A helical minibinder against C factor from Rhodobacterales

The binder covers a surface of C factor, a cell signaling protein from Rhodobacterales, made of loops and neighboring helices, where basic side chains flank a stretch of leucine, glycine and tryptophan. All structures and outcomes described here are computed, and none comes from an assay.

Target sequence: MKRILIFGNSGGIGAAIQKMCIAKGHSVSGLSRSQDGLDLSDENKIVSAIESLDGTFDQIFITTGALVVNAAEPEKTIRQFTSNSAIDQFVTNAVGPTLILKHIKRLIDKNSNCFIGVLSARVGSIGDNNLGGWYSYRAAKAALNQYIRTTAIEYARSFPNLTCVAIHPGTVKTNFTKKYLGRHPAVSPEDASKNILGLANSLKPESSGQFFDWDRKTVPW

Starting binder, 86 residues: LLKLKDAKNGKEFKEKNKDKIKEFDELFSATYDIAKEAALYVGDNFSSASKERQKQMKELMDVVYGIIREGWKIDSKIYDIIDSPN

A model of the two together, with the target as the first chain:
Amino acid sequence: MKRILIFGNSGGIGAAIQKMCIAKGHSVSGLSRSQDGLDLSDENKIVSAIESLDGTFDQIFITTGALVVNAAEPEKTIRQFTSNSAIDQFVTNAVGPTLILKHIKRLIDKNSNCFIGVLSARVGSIGDNNLGGWYSYRAAKAALNQYIRTTAIEYARSFPNLTCVAIHPGTVKTNFTKKYLGRHPAVSPEDASKNILGLANSLKPESSGQFFDWDRKTVPW
Amino acid sequence: LLKLKDAKNGKEFKEKNKDKIKEFDELFSATYDIAKEAALYVGDNFSSASKERQKQMKELMDVVYGIIREGWKIDSKIYDIIDSPN
């Protein structure tokens, strides 16, 4: 039996991870915006949500984030880029998850293995970006990757058995991807959760601070 | 199909072509979404594919990139006219 913590457990991938972990007989704790006031734009609300948690966890999944923030669709031309939507994207998709990483330190047992998986996206890879567009979302996910890596480097000194990684889960059917899902198939939340749990069970501390896809392949920065 | 009417200034151009500009915006947005899915598919599968399949993926992406670049050229041209000080 493992102790599992899920940030964003009411949304697509997060809910699927929760369901699968419960079915496997694990102890699952979840925090969401609607049920626990987990507001990524407000550090005090992040702290308050985390304060309800006791003990340490074996696996922590940060499944938060949004493609559309404050009704702003992703930019497809430079003309659509605005300061406000760029800042909103950065707050939700980069700063918020990093504040979660900041405040979960006490939930990590230094003497045990711990996995932290943070949902990122291949579109945030600078090295893999040949298409362009989606200015603010790409930039926010790239910044998130830097925050995850920097946090993993620092935490490795206190937590030698920690594995903290960025994860590209693939294209998953969620409320956000429904808008853009034409006739092309997408991975179900159940399939995504299986893949993410596979990473959690197989990756070792030597992989900490890296960026993986669902099949444990590294994604270029 | 995008036939834009001439105008003497950017303000008149925008008003005369309002429906066509909106039609273009919607078409390009849908086209970008398809292109993004293709780019993600190629990114996810390129390294594990055979050399023959890698070549096919490169050829597909060259076409995809070309289509998106043409869409951006059209958008830039429309925007340059609309913001014209004349």

The binder's first helix runs from target Arg79 and Lys76, across the loop from Leu131 to Trp134, to Arg122. Its second helix lies alongside. Each variant is compared with the parent sequence, the best design up to that point. Substitutions are always in the binder, and target residues are identified as such.

The first variant has leucine in place of Ala38 and proline in place of Gly66, neither of which steadily touches the target. Predicted binding is improved, and this becomes the parent sequence. Leu38 only grazes target Leu181 and Pro66 makes no lasting contact, so the contacts do little to explain the gain.

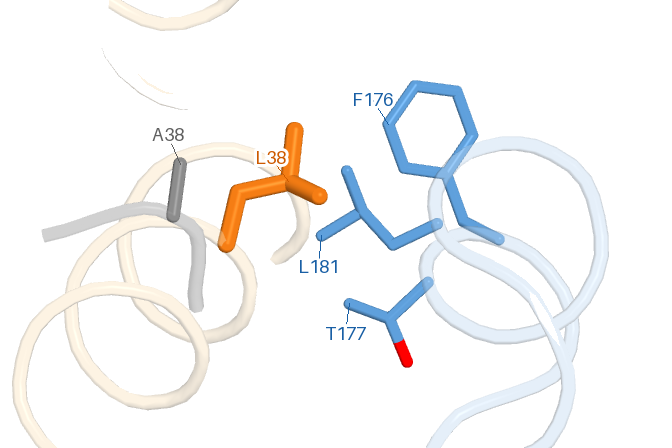
Leucine in place of Ala38 near target Phe176, Thr177 and Leu181, with the old side chain gray, the new one orange and target residues blue. In every panel, a dashed line is a polar contact in that particular model; the text follows the consensus of the predictions, so the two can differ.

Next come valine in place of Ile34, isoleucine in place of Ala35 and alanine in place of Gly43. The old residues respectively brush target Phe176, rest on Leu131 and form a backbone hydrogen bond to Arg122. Predicted binding is much weaker. Ile35 still meets target Leu131, but Ala43 touches Arg122 without the hydrogen bond. The added bulk may displace the helix, as binder Ser29 and Ala39 also lose contacts.

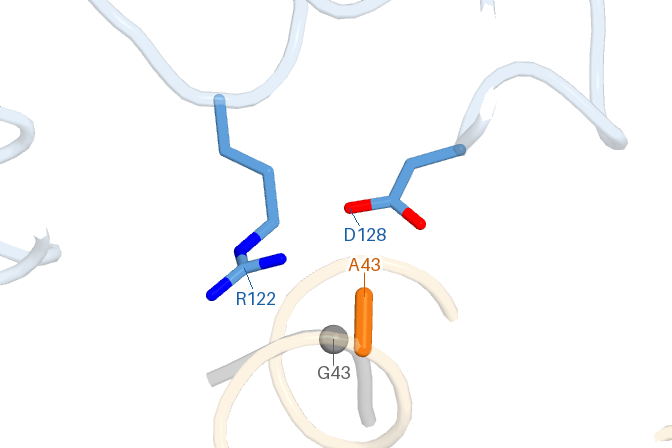
Alanine in place of Gly43, with target Arg122 and Asp128.

Another variant carries phenylalanine in place of Leu38, at the margin of the interface, and glycine in place of Asp44. The aspartate forms a salt bridge with target Arg122, hydrogen bonds to His168, Thr171 and Lys217, and lies against Trp214. The variant comes out far behind in the prediction. Phe38 finds no steady partner, and Gly44 retains only the backbone bond to target Lys217. Removing the carboxylate from its polar network is the likely cost.

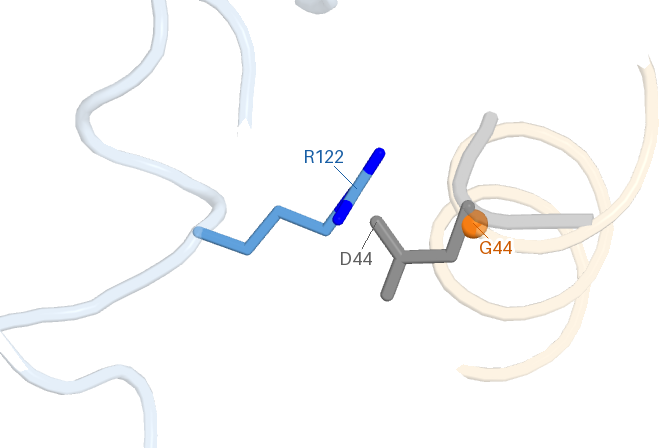
Glycine in place of Asp44 near target Arg122, with the old binder laid onto the new pose.

Isoleucine in place of Leu40, which contacts target Arg122 and Val123, is paired with aspartate in place of Asn45, which skims His184. The modelled interaction gets weaker. Ile40 trades target Arg122 for Thr171, while Asp45 just reaches Trp214. Branching close to the backbone may fit less well at 40, though either substitution could be responsible.

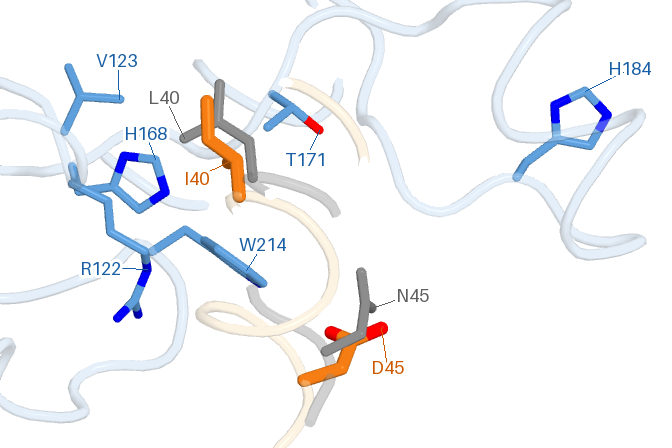
Isoleucine in place of Leu40 and aspartate in place of Asn45, with target Arg122, Val123, His168, Thr171, His184 and Trp214.

On the second helix, tryptophan goes in place of Ile68, a neighbor of target Leu131, and serine in place of Trp72. That tryptophan hydrogen bonds to the backbone of target Lys76 and covers Thr77 and Gly132. Predicted binding is sharply reduced. Trp68 maintains the contact with target Leu131, but Ser72 scarcely reaches Thr77. Serine is probably too small to replace either the ring's surface or its hydrogen bond.

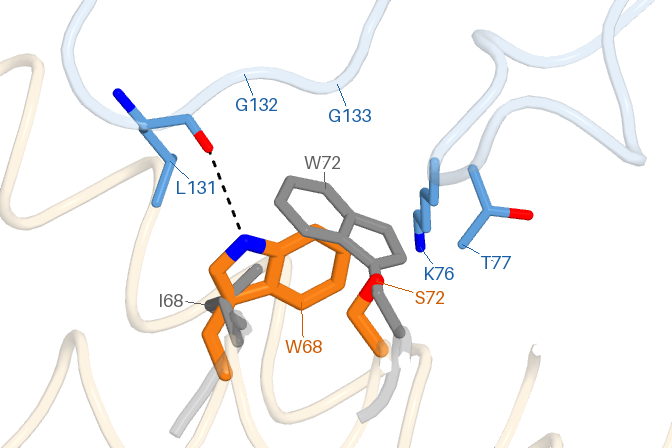
Serine in place of Trp72 and tryptophan in place of Ile68, with target Lys76, Thr77, Leu131, Gly132 and Gly133.

Isoleucine in place of Tyr41, which leans on target His184, comes with alanine in place of Asp44, the partner of Arg122. This variant is inferior by the score. Ile41 has no steady contact, and Ala44 only brushes target Arg122, Thr171 and Lys217. A methyl group cannot supply the lost salt bridge and hydrogen bonds, which plausibly contributes.

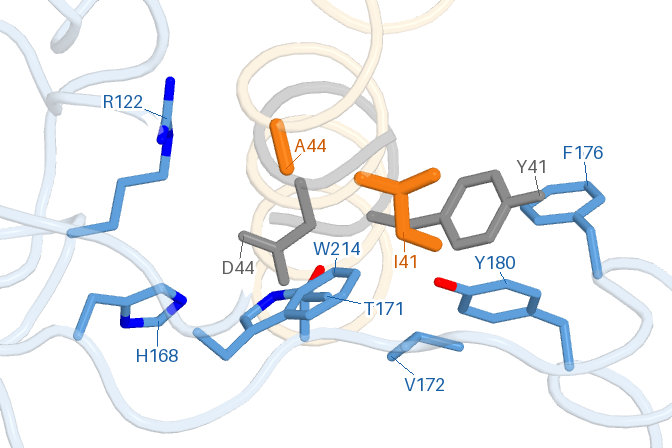
Alanine in place of Asp44 and isoleucine in place of Tyr41, with target Arg122, His168, Thr171, Val172, Phe176, Tyr180 and Trp214.

The next variant has asparagine in place of Asp6, methionine in place of Lys36 and aspartate in place of Ala39. Asp6 has no steady target contact, Lys36 lies against target Leu131 and Trp134, and Ala39 touches Leu131. Predicted binding is stronger, and all three pass into the parent sequence. The new residues keep the same partners, and binder Arg69 gains a hydrogen bond to the backbone of target Asn130. Some contacts disappear, including those of binder Asp25 with target Arg79 and binder Tyr32 with target Arg138. Methionine may suit the nonpolar patch better than lysine, and the added negative charge may suit a basic surface, but neither effect is isolated.

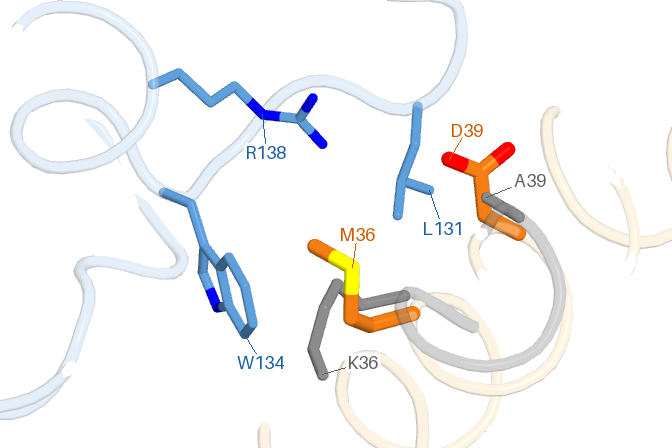
Methionine in place of Lys36 and aspartate in place of Ala39, with target Leu131, Trp134 and Arg138.

Aspartate in place of Glu37, glutamate in place of Asp39 and tyrosine in place of Trp72 follow. Glu37 grazes target Tyr180 and Leu181, Asp39 touches Leu131, and Trp72 bridges the Lys76 and Gly132 loops. The variant comes out behind in the prediction. Asp37 meets target Thr174, and Glu39 hydrogen bonds to the backbone of Asn130 and Leu131. Tyr72 keeps the bond to target Lys76 but loses Gly132, and binder Arg69 loses its bond. The smaller ring may bridge the loops less well.

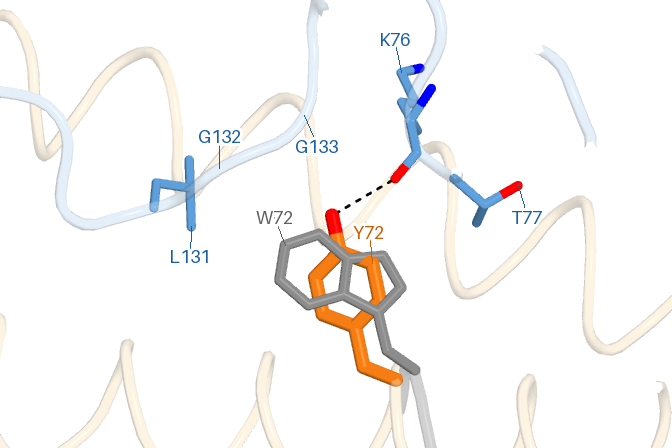
Tyrosine in place of Trp72, with target Lys76, Thr77, Leu131, Gly132 and Gly133.

Proline in place of Asp44 is combined with glycine in place of Ser48 and asparagine in place of Tyr79. The old residues respectively hold the network around target Arg122, skim Lys217 and lie against Arg79. The modelled interaction gets much weaker. Asn79 adds a hydrogen bond to target Arg79, but Gly48 has no steady contact and Pro44 hardly meets Arg122. Besides the lost network, proline and glycine could both unsettle the helix.

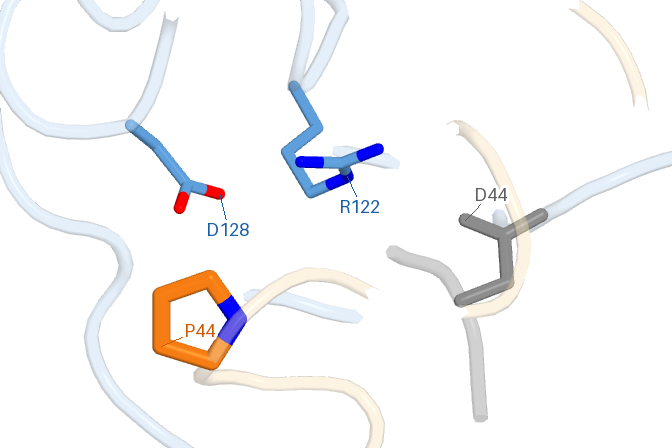
Proline in place of Asp44 near target Arg122 and Asp128, with the old binder laid onto the new pose.

Another variant puts methionine in place of Ile68, beside target Leu131, and arginine in place of Tyr79, beside target Arg79. Predicted binding is reduced. Both contacts persist, but two positive charges now sit close together and probably repel. The hydrogen bond from binder Arg69 is also lost.

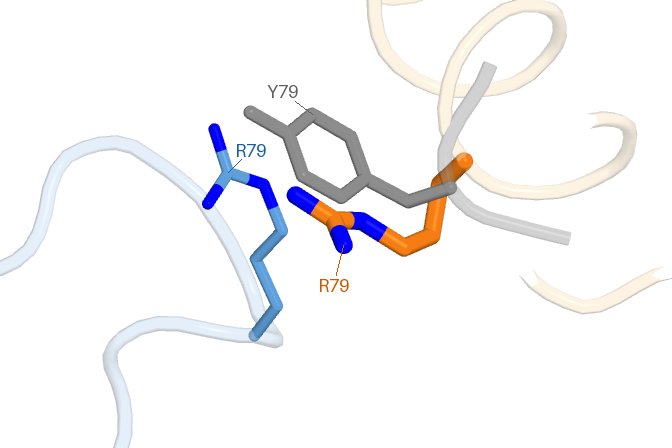
Arginine in place of binder Tyr79, with target Arg79.

Glutamine in place of Asp44, the salt-bridge partner of target Arg122, accompanies leucine in place of Ile68, which rests on Leu131. The result is far inferior by the score. Gln44 keeps only target Trp214, Leu68 makes slight contact with Leu131, and binder Tyr65 and Arg69 lose their hold on that loop. A neutral amide seems a poor stand-in for aspartate, although the loosened second helix may share the cost.

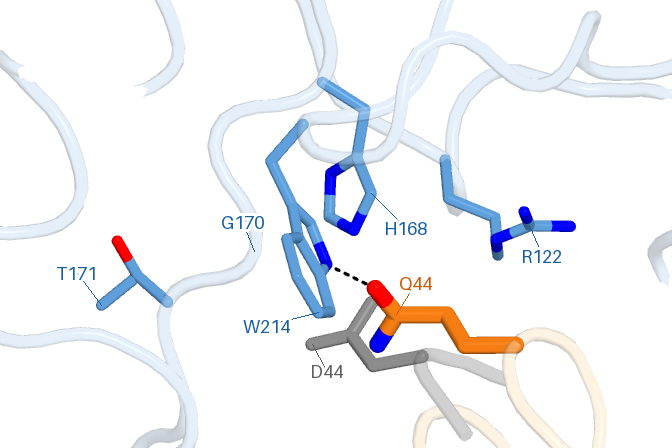
Glutamine in place of Asp44, with target Arg122, His168, Gly170, Thr171 and Trp214.

Glutamate in place of Asp39, next to target Leu131, now comes with arginine in place of Trp72, which covers target Thr77 and Gly132. Predicted binding is weaker. Glu39 gains a salt bridge with target Arg138 and bonds to the loop backbone, while Arg72 hydrogen bonds to the backbone of Lys76 and Leu131. These additions apparently fail to offset the loss of the ring's contacts and of the bond from binder Arg69.

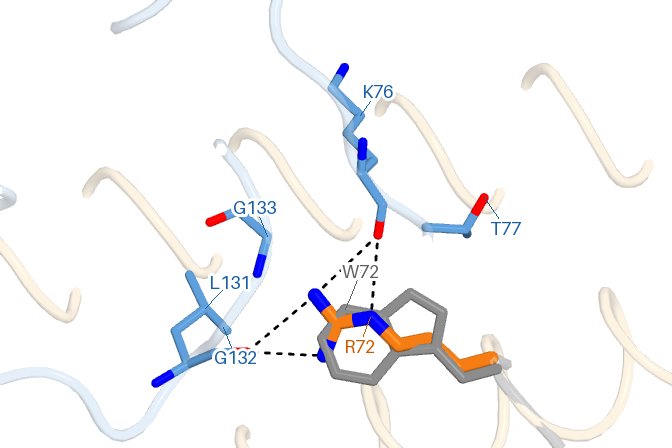
Arginine in place of Trp72, with target Lys76, Thr77, Leu131, Gly132 and Gly133.

Isoleucine in place of Tyr32 is joined by phenylalanine in place of Leu38, which has no steady contact in this parent. Tyr32 touches target Lys76 and the whole stretch from Leu131 to Trp134, hydrogen bonding to the Gly132 backbone. Predicted binding is greatly reduced. Ile32 reaches only target Lys76, and Phe38 gains nothing. Glycines leave the loop's backbone exposed, which likely suits a flat ring with a hydroxyl better than a short, branched chain.

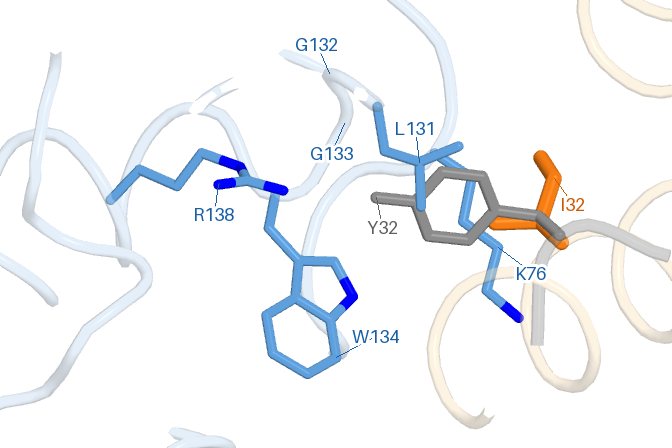
Isoleucine in place of Tyr32, with target Lys76, Leu131, Gly132, Gly133, Trp134 and Arg138.

The following variant has isoleucine in place of Ala35, now only lightly touching target Leu131, and glutamate in place of Asp44, which pairs with Arg122. It comes out behind in the prediction. Ile35 adds no contact. Glu44 preserves the hydrogen bonds to target His168 and Thr171 but loses the salt bridge, suggesting that length matters here as well as charge.

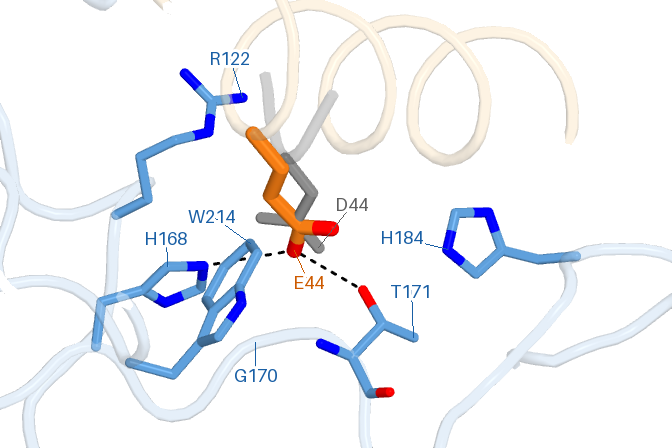
Glutamate in place of Asp44, with target Arg122, His168, Gly170, Thr171, His184 and Trp214.

Isoleucine in place of Tyr32, the ring against the target's Gly132 loop, is also paired with glutamate in place of Tyr79, which contacts target Arg79. The modelled interaction gets far weaker. Glu79 forms a salt bridge with that arginine, but Ile32 again misses the loop, and binder Phe28 loses target Lys76 and Thr77. Two large setbacks sharing Ile32 point to the missing tyrosine as the probable cause.

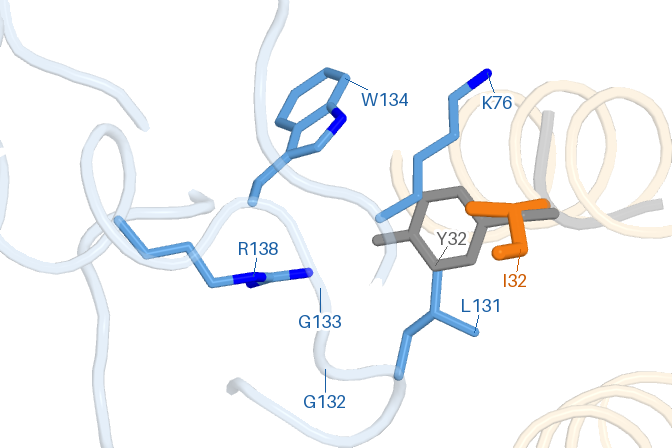
Isoleucine in place of Tyr32 in this variant, with target Lys76, Leu131, Gly132, Gly133, Trp134 and Arg138.

Isoleucine in place of Ser29 comes with leucine in place of Asp33. Both old residues engage target Lys76, by hydrogen bonds and a salt bridge respectively. Predicted binding is reduced. Ile29 merely brushes the lysine and Leu33 meets target Phe176 instead, a nonpolar contact that seems not to repay the lost polar ones.

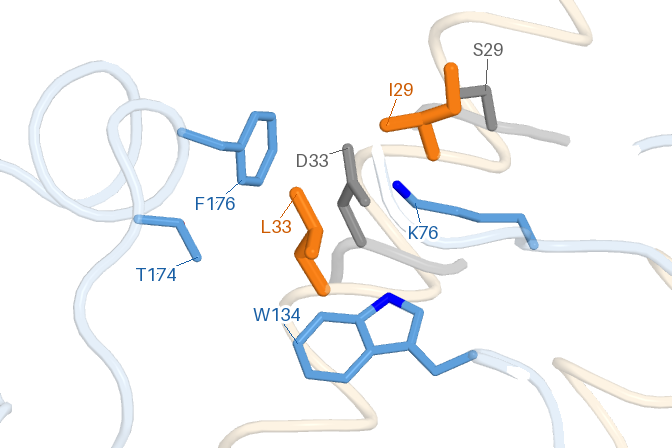
Leucine in place of Asp33 and isoleucine in place of Ser29, with target Lys76, Trp134, Thr174 and Phe176.

The best design overall carries Asn6, Met36, Leu38, Asp39 and Pro66. It is far superior to the starting binder by the score, and its interface is predicted with confidence.

Final sequence: LLKLKNAKNGKEFKEKNKDKIKEFDELFSATYDIAMELDLYVGDNFSSASKERQKQMKELMDVVYPIIREGWKIDSKIYDIIDSPN

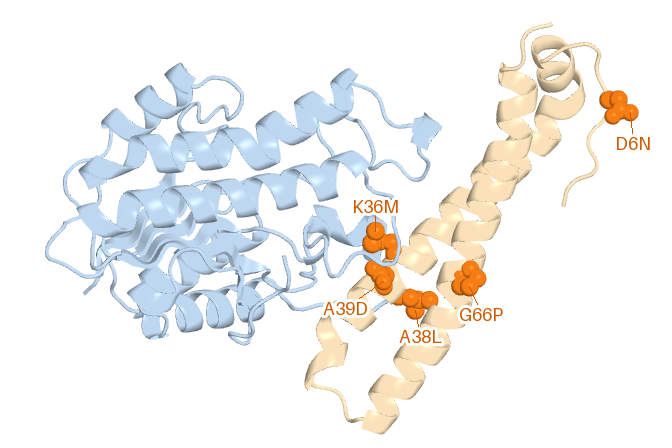
The whole final complex, with the target pale blue, the binder pale orange and side chains that differ from the start as orange spheres.

The predictions favor a binder that keeps three main positions, with the caution that every variant combines substitutions. Tyr32 supplies a ring and a hydrogen bond against the target's Gly132 loop, Trp72 spans that loop and the one bearing Lys76, and Asp44 offers a short carboxylate to target Arg122, His168 and Thr171. Around them, the favored design surrounds target Leu131 with Met36, Asp39, Tyr65 and Ile68, and gives target Lys76 the polar partners Ser29 and Asp33 alongside Phe28. Binder Asp75 and Tyr79 meet target Arg79, and Gly43 and Leu40 appear worth retaining. The predictions argue against replacing either main ring, altering the charge or length at 44, putting nonpolar residues at 29 and 33, or setting a positive charge beside target Arg79.